# Design review: a minibinder against a Streptomycetaceae anti-sigma factor antagonist

A phenylalanine in a loop, with acidic side chains close by, is the most distinctive residue of this site on the target, an anti-sigma factor antagonist from Streptomycetaceae. The rest of the site is largely helical and mixes aliphatic with polar residues.

Target sequence: MREDVTVTDPLFQVSTTLDGDVPGLWLVGELDLDGTAKLRAALDDCFARPSDCVVLNLWGLRFCDCAGLNVLLEAKVTADRIGTELCVEGARAQVARLLALTGADEVFADSVQRLPPRTL

Starting design, an 87-residue minibinder: PKWRVEDVDLKSYRAKPASGRANVLKTLDGKVYALYMDPNDEDGKIVEIEVPPDATVEEIAEKVREAVGAPVEVTEEPFVLLRLKKQ

Predicted structure:
Amino acid sequence: MREDVTVTDPLFQVSTTLDGDVPGLWLVGELDLDGTAKLRAALDDCFARPSDCVVLNLWGLRFCDCAGLNVLLEAKVTADRIGTELCVEGARAQVARLLALTGADEVFADSVQRLPPRTL
Amino acid sequence: PKWRVEDVDLKSYRAKPASGRANVLKTLDGKVYALYMDPNDEDGKIVEIEVPPDATVEEIAEKVREAVGAPVEVTEEPFVLLRLKKQ
């Protein structure tokens, strides 16, 4: 185990969104071990506030490896424990394939399919 | 809780191609896949390869290098990929 003294990763960004009634995070770029601390911090902040649902938007995520996927799965476990639905949208290309090969697409499928439409 | 952590059979490998990004993993069917993303292709170039279930890390690396057409360093990851099972 080594302490990361340089955790900055300009290839991976996380943004909080408030454009809807549902809080969410917008993941952009390439997610690997170097980005996991940033993502965990954003998730921790998001889960610290009560919510029925949190949406992770992956449309801008060009790449994810298994270190990044583990953070998403950890987040699902945390959300389940606190009674929050964690939803994933917009996985594409390599990210969508990773989810399918690992079975993670089933983990997130119920959350998306069970959300009521809130479009006005 | 609807989900529990289960199973440690999924294995991940760190893959570092000379350019671009790659992820290498063994799936539950025992196959090993490489998911390579070319940095010059916005949609990403996905190259999926299969190797024998008993392939060594070096054999996996060789197959990945052939598919990518460039040097790739492949090593085992020190962590376990989580598996979640619905209760």

That phenylalanine is the target's Phe63. In the starting complex, the binder's strands cover it and the target helix carrying Leu98 and Leu101, while the binder's C-terminal stretch follows the target helix from Cys66 to Val77. Nothing here is measured in a lab: structures and outcomes alike are computed.

1. The model suggests that K2Y, L84M and K86I together leave affinity far lower than in the starting design, which remains the incumbent. Binder Lys2, in a loop, and Lys86, on the last strand, form salt bridges to target Glu85 and Asp110, and both bridges disappear, along with backbone hydrogen bonds to target Asp80. Binder Met84 keeps the leucine's partners, so the lost polar contacts are the likelier cause.

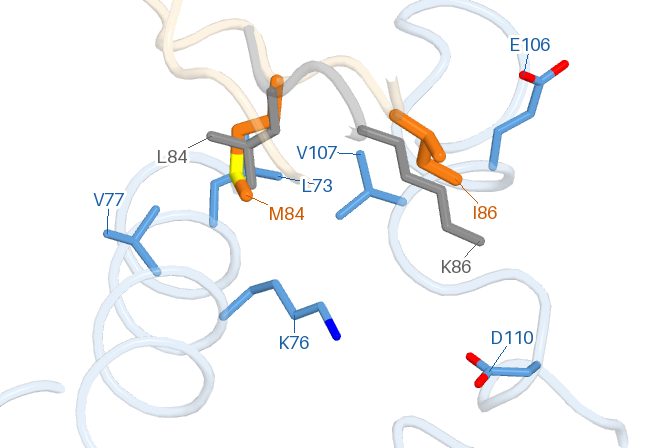
L84M and K86I beside target Leu73, Val107 and Asp110, with old side chains gray, new ones orange and target residues blue. These views use one predicted model apiece and draw its polar contacts as dashes; the text follows the consensus of the predictions, so the two can differ.

2. If L35M is introduced into the binder's fourth strand, binding is predicted to improve. The leucine lies against target Gln94, Arg97, Leu98 and Leu101, whereas methionine keeps Leu98 and reaches Phe63 and Asp65. Binder Gly44 also gains a backbone hydrogen bond to target Arg62. A flexible, unbranched chain may let the binder settle closer to this target loop. The variant becomes the incumbent.

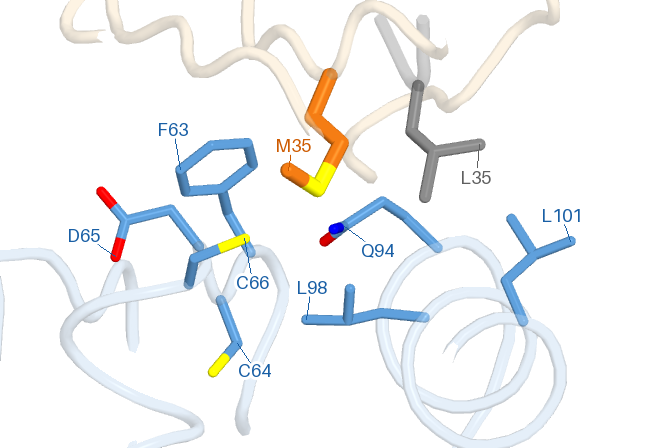
L35M among target Phe63, Asp65, Gln94, Leu98 and Leu101.

3. On this prediction, N23E, E50D and V68I would make binding weaker, so the incumbent stays. Binder Glu23, on the third strand, keeps the asparagine's hydrogen bond to the backbone of target Cys66 but puts a negative charge beside target Asp65. Repulsion is a plausible cause, though the other mutations, both off the interface, are not tested separately.

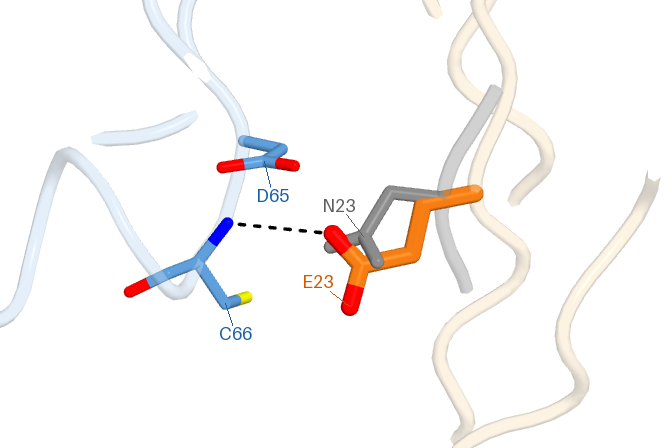
N23E next to target Asp65 and Cys66.

4. Of the two, the incumbent and the variant with R21K, L28F and M37L, the better predicted binder is the variant, which takes over. On the third strand, binder Lys21 keeps the arginine's salt bridge to target Asp32 but not the one to Glu30. Binder Phe28 grazes target Thr102 from a loop, and Leu37, on the binder's fourth strand, meets target Glu30 and Phe63 as methionine does. Binder Asn23 switches its hydrogen bond to target Asp65, and binder Leu25 gains target Leu98 and Leu101. No single mutation can be credited.

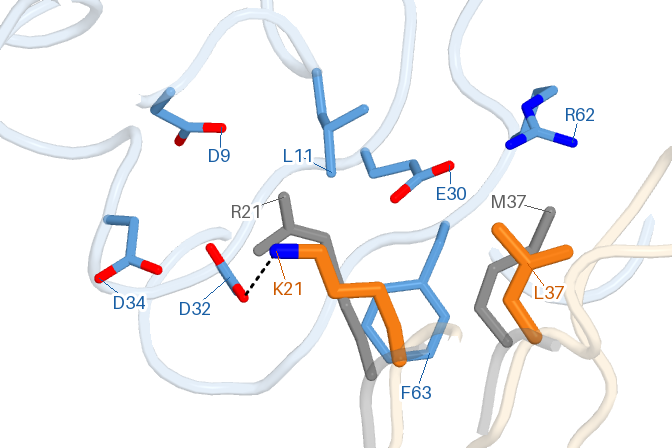
R21K and M37L near target Glu30, Asp32 and Phe63.

5. For P1S, D29E and Y33F, the computed consequence is that binding worsens, and they are dropped. Binder Phe33, on the fourth strand, still touches target Leu101, while the two loop positions make little or no contact. Binder Asn23 loses its hydrogen bond to target Asp65, but the contacts do not single out a mutation.

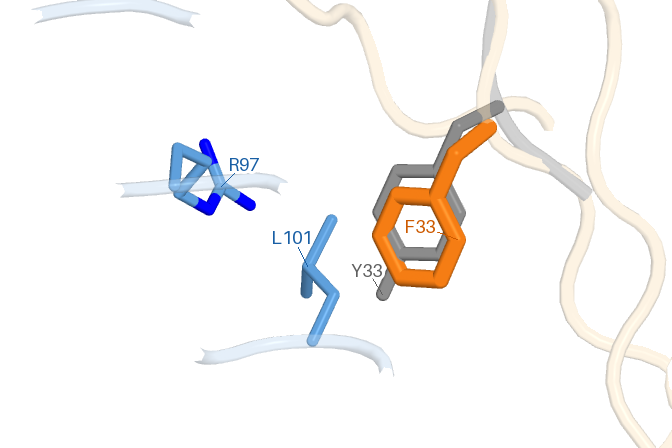
Y33F beside target Arg97 and Leu101.

6. The model suggests that L25F leaves affinity lower than the incumbent's. On the binder's third strand, leucine fits against target Leu98, Leu101 and Thr102. Phenylalanine keeps only Leu98 of these and picks up target Cys66, while binder Thr27 loses target Leu101. The ring may be too bulky to sit flush with this helix.

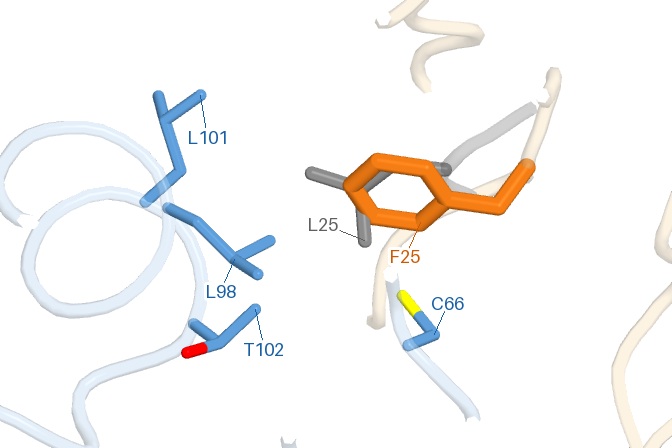
L25F among target Cys66, Leu98, Leu101 and Thr102.

7. If F28H, L82I and L84Y are introduced, binding is expected to weaken, so the incumbent stands. Binder His28 gives up the faint contact with target Thr102. Binder Ile82, in a loop, keeps its backbone hydrogen bond to target Asn70 but no longer rests against that residue, and binder Tyr84 retains target Lys76, Val77 and Val107. Several small losses of fit may add up.

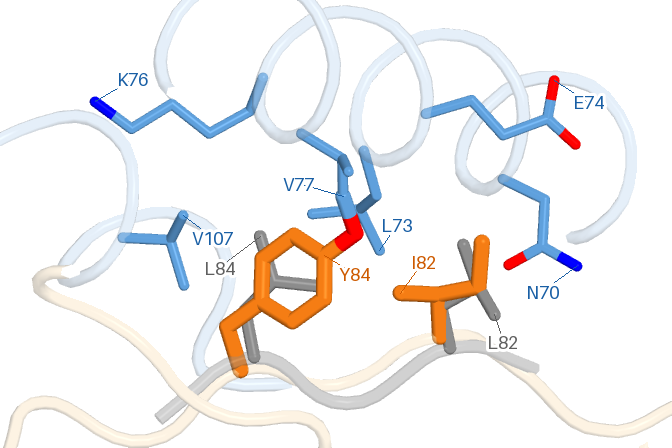
L82I and L84Y along target Asn70, Leu73, Lys76, Val77 and Val107.

8. On this prediction, W3Y would make binding weaker, and it is not kept. Either ring, on the binder's first strand, contacts target Lys76 and Val107. Tyrosine adds hydrogen bonds to target Asp110 and the Val107 backbone, but the backbone hydrogen bond to target Asp80 goes. The new bonds apparently do not repay that loss and the smaller ring.

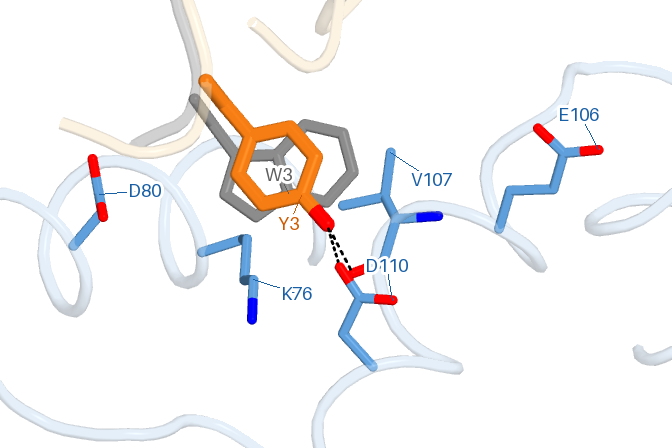
W3Y near target Lys76, Asp80, Val107 and Asp110.

9. Between the incumbent and the V32I variant, the better modelled binder is the incumbent. This position on the binder's fourth strand has no lasting target contact with either side chain. Binder Asn23 loses its bond to target Asp65 and binder Leu25 loses target Leu101, so the effect looks indirect and its cause is unclear.

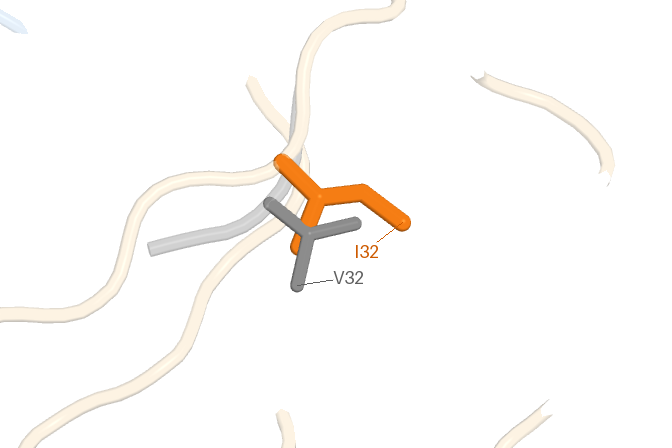
V32I, with no target residue near enough to draw.

10. For K2N, K21F and E77Y, the predicted consequence is that binding worsens sharply, and the incumbent stays. Binder Phe21 loses the lysine's salt bridge to target Asp32 and its contacts with Glu30 and Phe63, and the binder shifts on the target. The other two mutations lie in loops with little or no contact, which makes position 21 the main suspect.

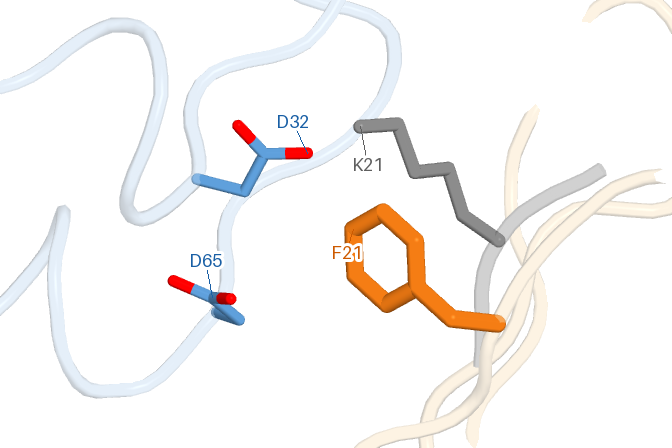
K21F near target Asp32 and Asp65, with the old binder laid onto the new pose.

11. The model suggests that L81Y leaves affinity below the incumbent's. In the binder's C-terminal loop, leucine touches target Cys66 and Leu69, and tyrosine trades Cys66 for Thr102. Binder Leu25 also loses target Leu98 and Leu101. A large, polar ring may fit poorly between these helices.

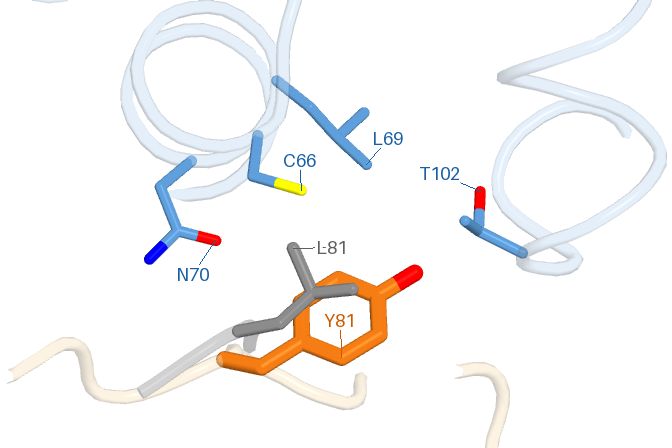
L81Y among target Cys66, Leu69, Asn70 and Thr102.

12. If K21V is introduced, binding is predicted to weaken, so lysine stays. Valine still touches target Phe63 but no longer reaches Glu30 or Asp32. No other contact changes, which points to the lysine's length and charge as what is missing.

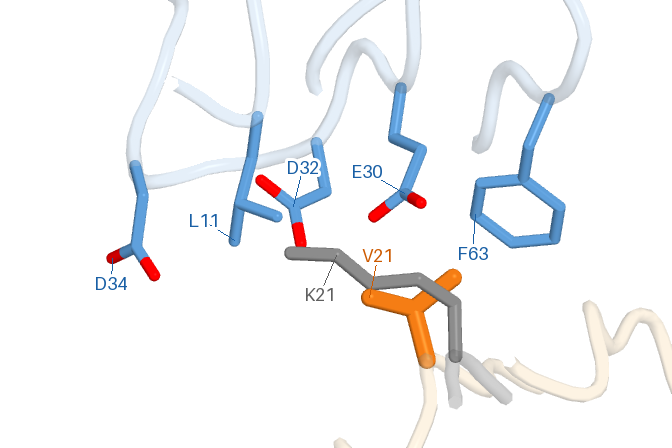
K21V beside target Glu30, Asp32 and Phe63.

13. On this prediction, A22S, E42W and I46L would make binding much weaker, and none is kept. Binder Ser22 only brushes target Phe63, as alanine does, while binder Trp42 leans on target Arg62 and Arg92 from a loop. On the binder's fifth strand, Leu46 keeps target Arg97 and Leu101 but loses Gln94. This trial alone cannot divide the blame.

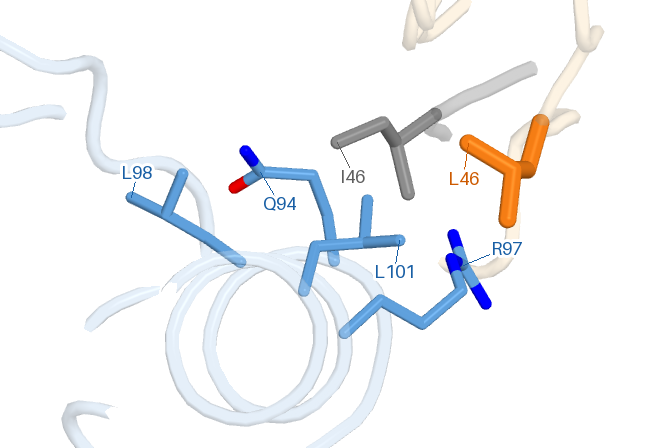
I46L against target Gln94, Arg97, Leu98 and Leu101.

14. Of the two, the incumbent and the variant with I46L alone, the better predicted binder is the incumbent, by far. Contact with target Gln94 is again lost. This mutation is enough to produce a large drop like that of the previous trial. Because the two side chains are isomers, shape probably matters here, with isoleucine's branch near the backbone suiting the target helix.

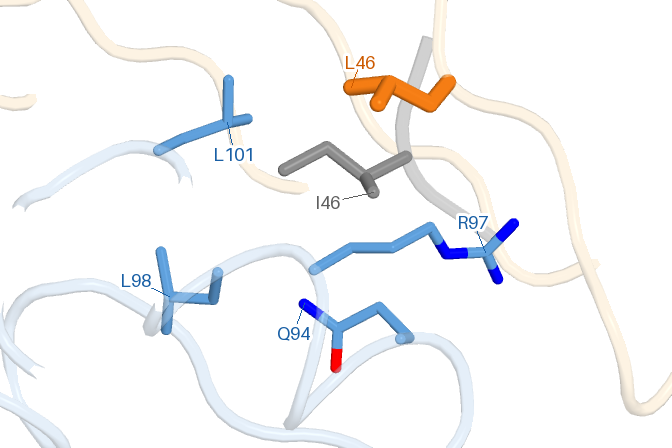
I46L alone, with target Gln94, Arg97, Leu98 and Leu101.

15. For K21Y, the computed consequence is that binding worsens greatly, and lysine is retained. Tyrosine touches target Asp32 without a salt bridge and loses Glu30 and Phe63. Valine also lacks the charge yet costs less, so ring bulk or the loss of target Phe63 probably adds to the penalty.

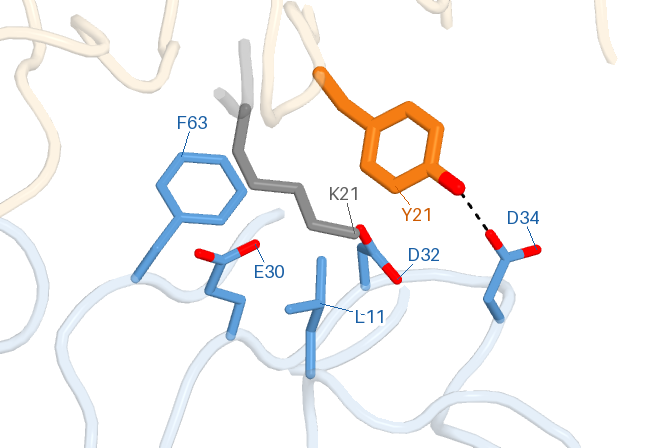
K21Y near target Glu30, Asp32 and Phe63.

16. The model suggests that L37Q leaves affinity far lower than the incumbent's. Glutamine meets the same target residues, Glu30 and Phe63, while binder Leu25 loses target Leu98 and Leu101. Burying a polar amide against the aromatic ring is probably costly in a way that burying leucine or methionine is not.

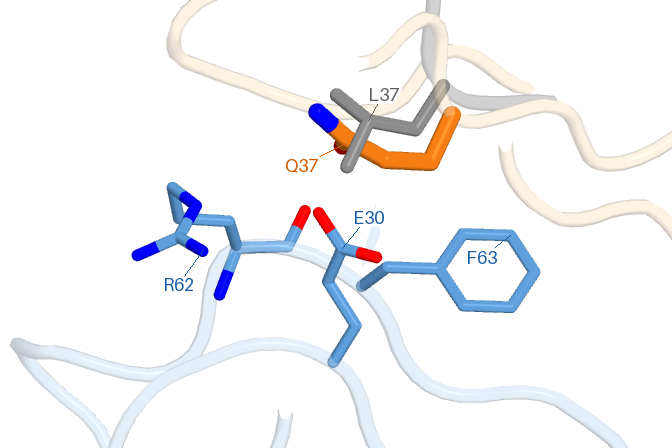
L37Q beside target Glu30, Arg62 and Phe63.

The best design overall comes from trial 4. It carries R21K, L28F, L35M and M37L, has a confidently modelled interface, and is predicted to bind far better than the starting design.

Final sequence: PKWRVEDVDLKSYRAKPASGKANVLKTFDGKVYAMYLDPNDEDGKIVEIEVPPDATVEEIAEKVREAVGAPVEVTEEPFVLLRLKKQ

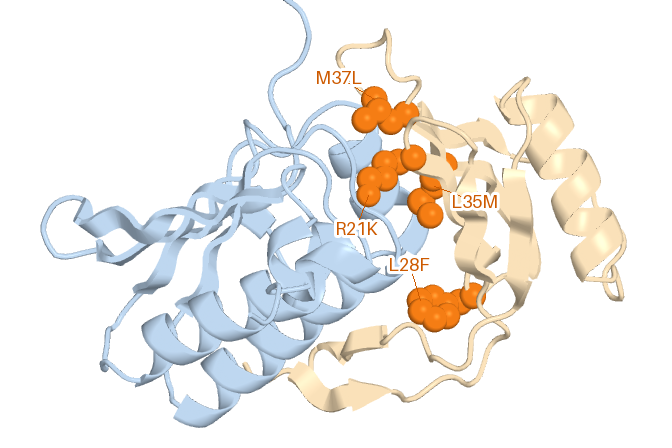
The whole final complex, with the target pale blue, the binder pale orange and the side chains that differ from the start as orange spheres.

Around target Phe63, the predictions favor nonpolar, non-aromatic binder side chains, Met35 and Leu37, together with a long, positive one at position 21 that pairs with target Asp32. Beside target Asp65 they favor the binder's neutral Asn23. Against the target helix from Gln94 to Thr102, shape appears decisive, with isoleucine preferred at binder position 46 and leucine at 25. Along the target helix from Cys66 to Asp80, binder Trp3 and Leu81 outperform tyrosine, and binder Leu82, Leu84 and backbone hydrogen bonds to target Asn70 complete the interface.

The predictions most strongly disfavor an aromatic ring at binder position 21, leucine at 46 and glutamine at 37, and they also count against phenylalanine at 25. With less certainty, because the mutations come in groups, they disfavor placing an acid beside target Asp65 or removing the binder's lysines at positions 2 and 86.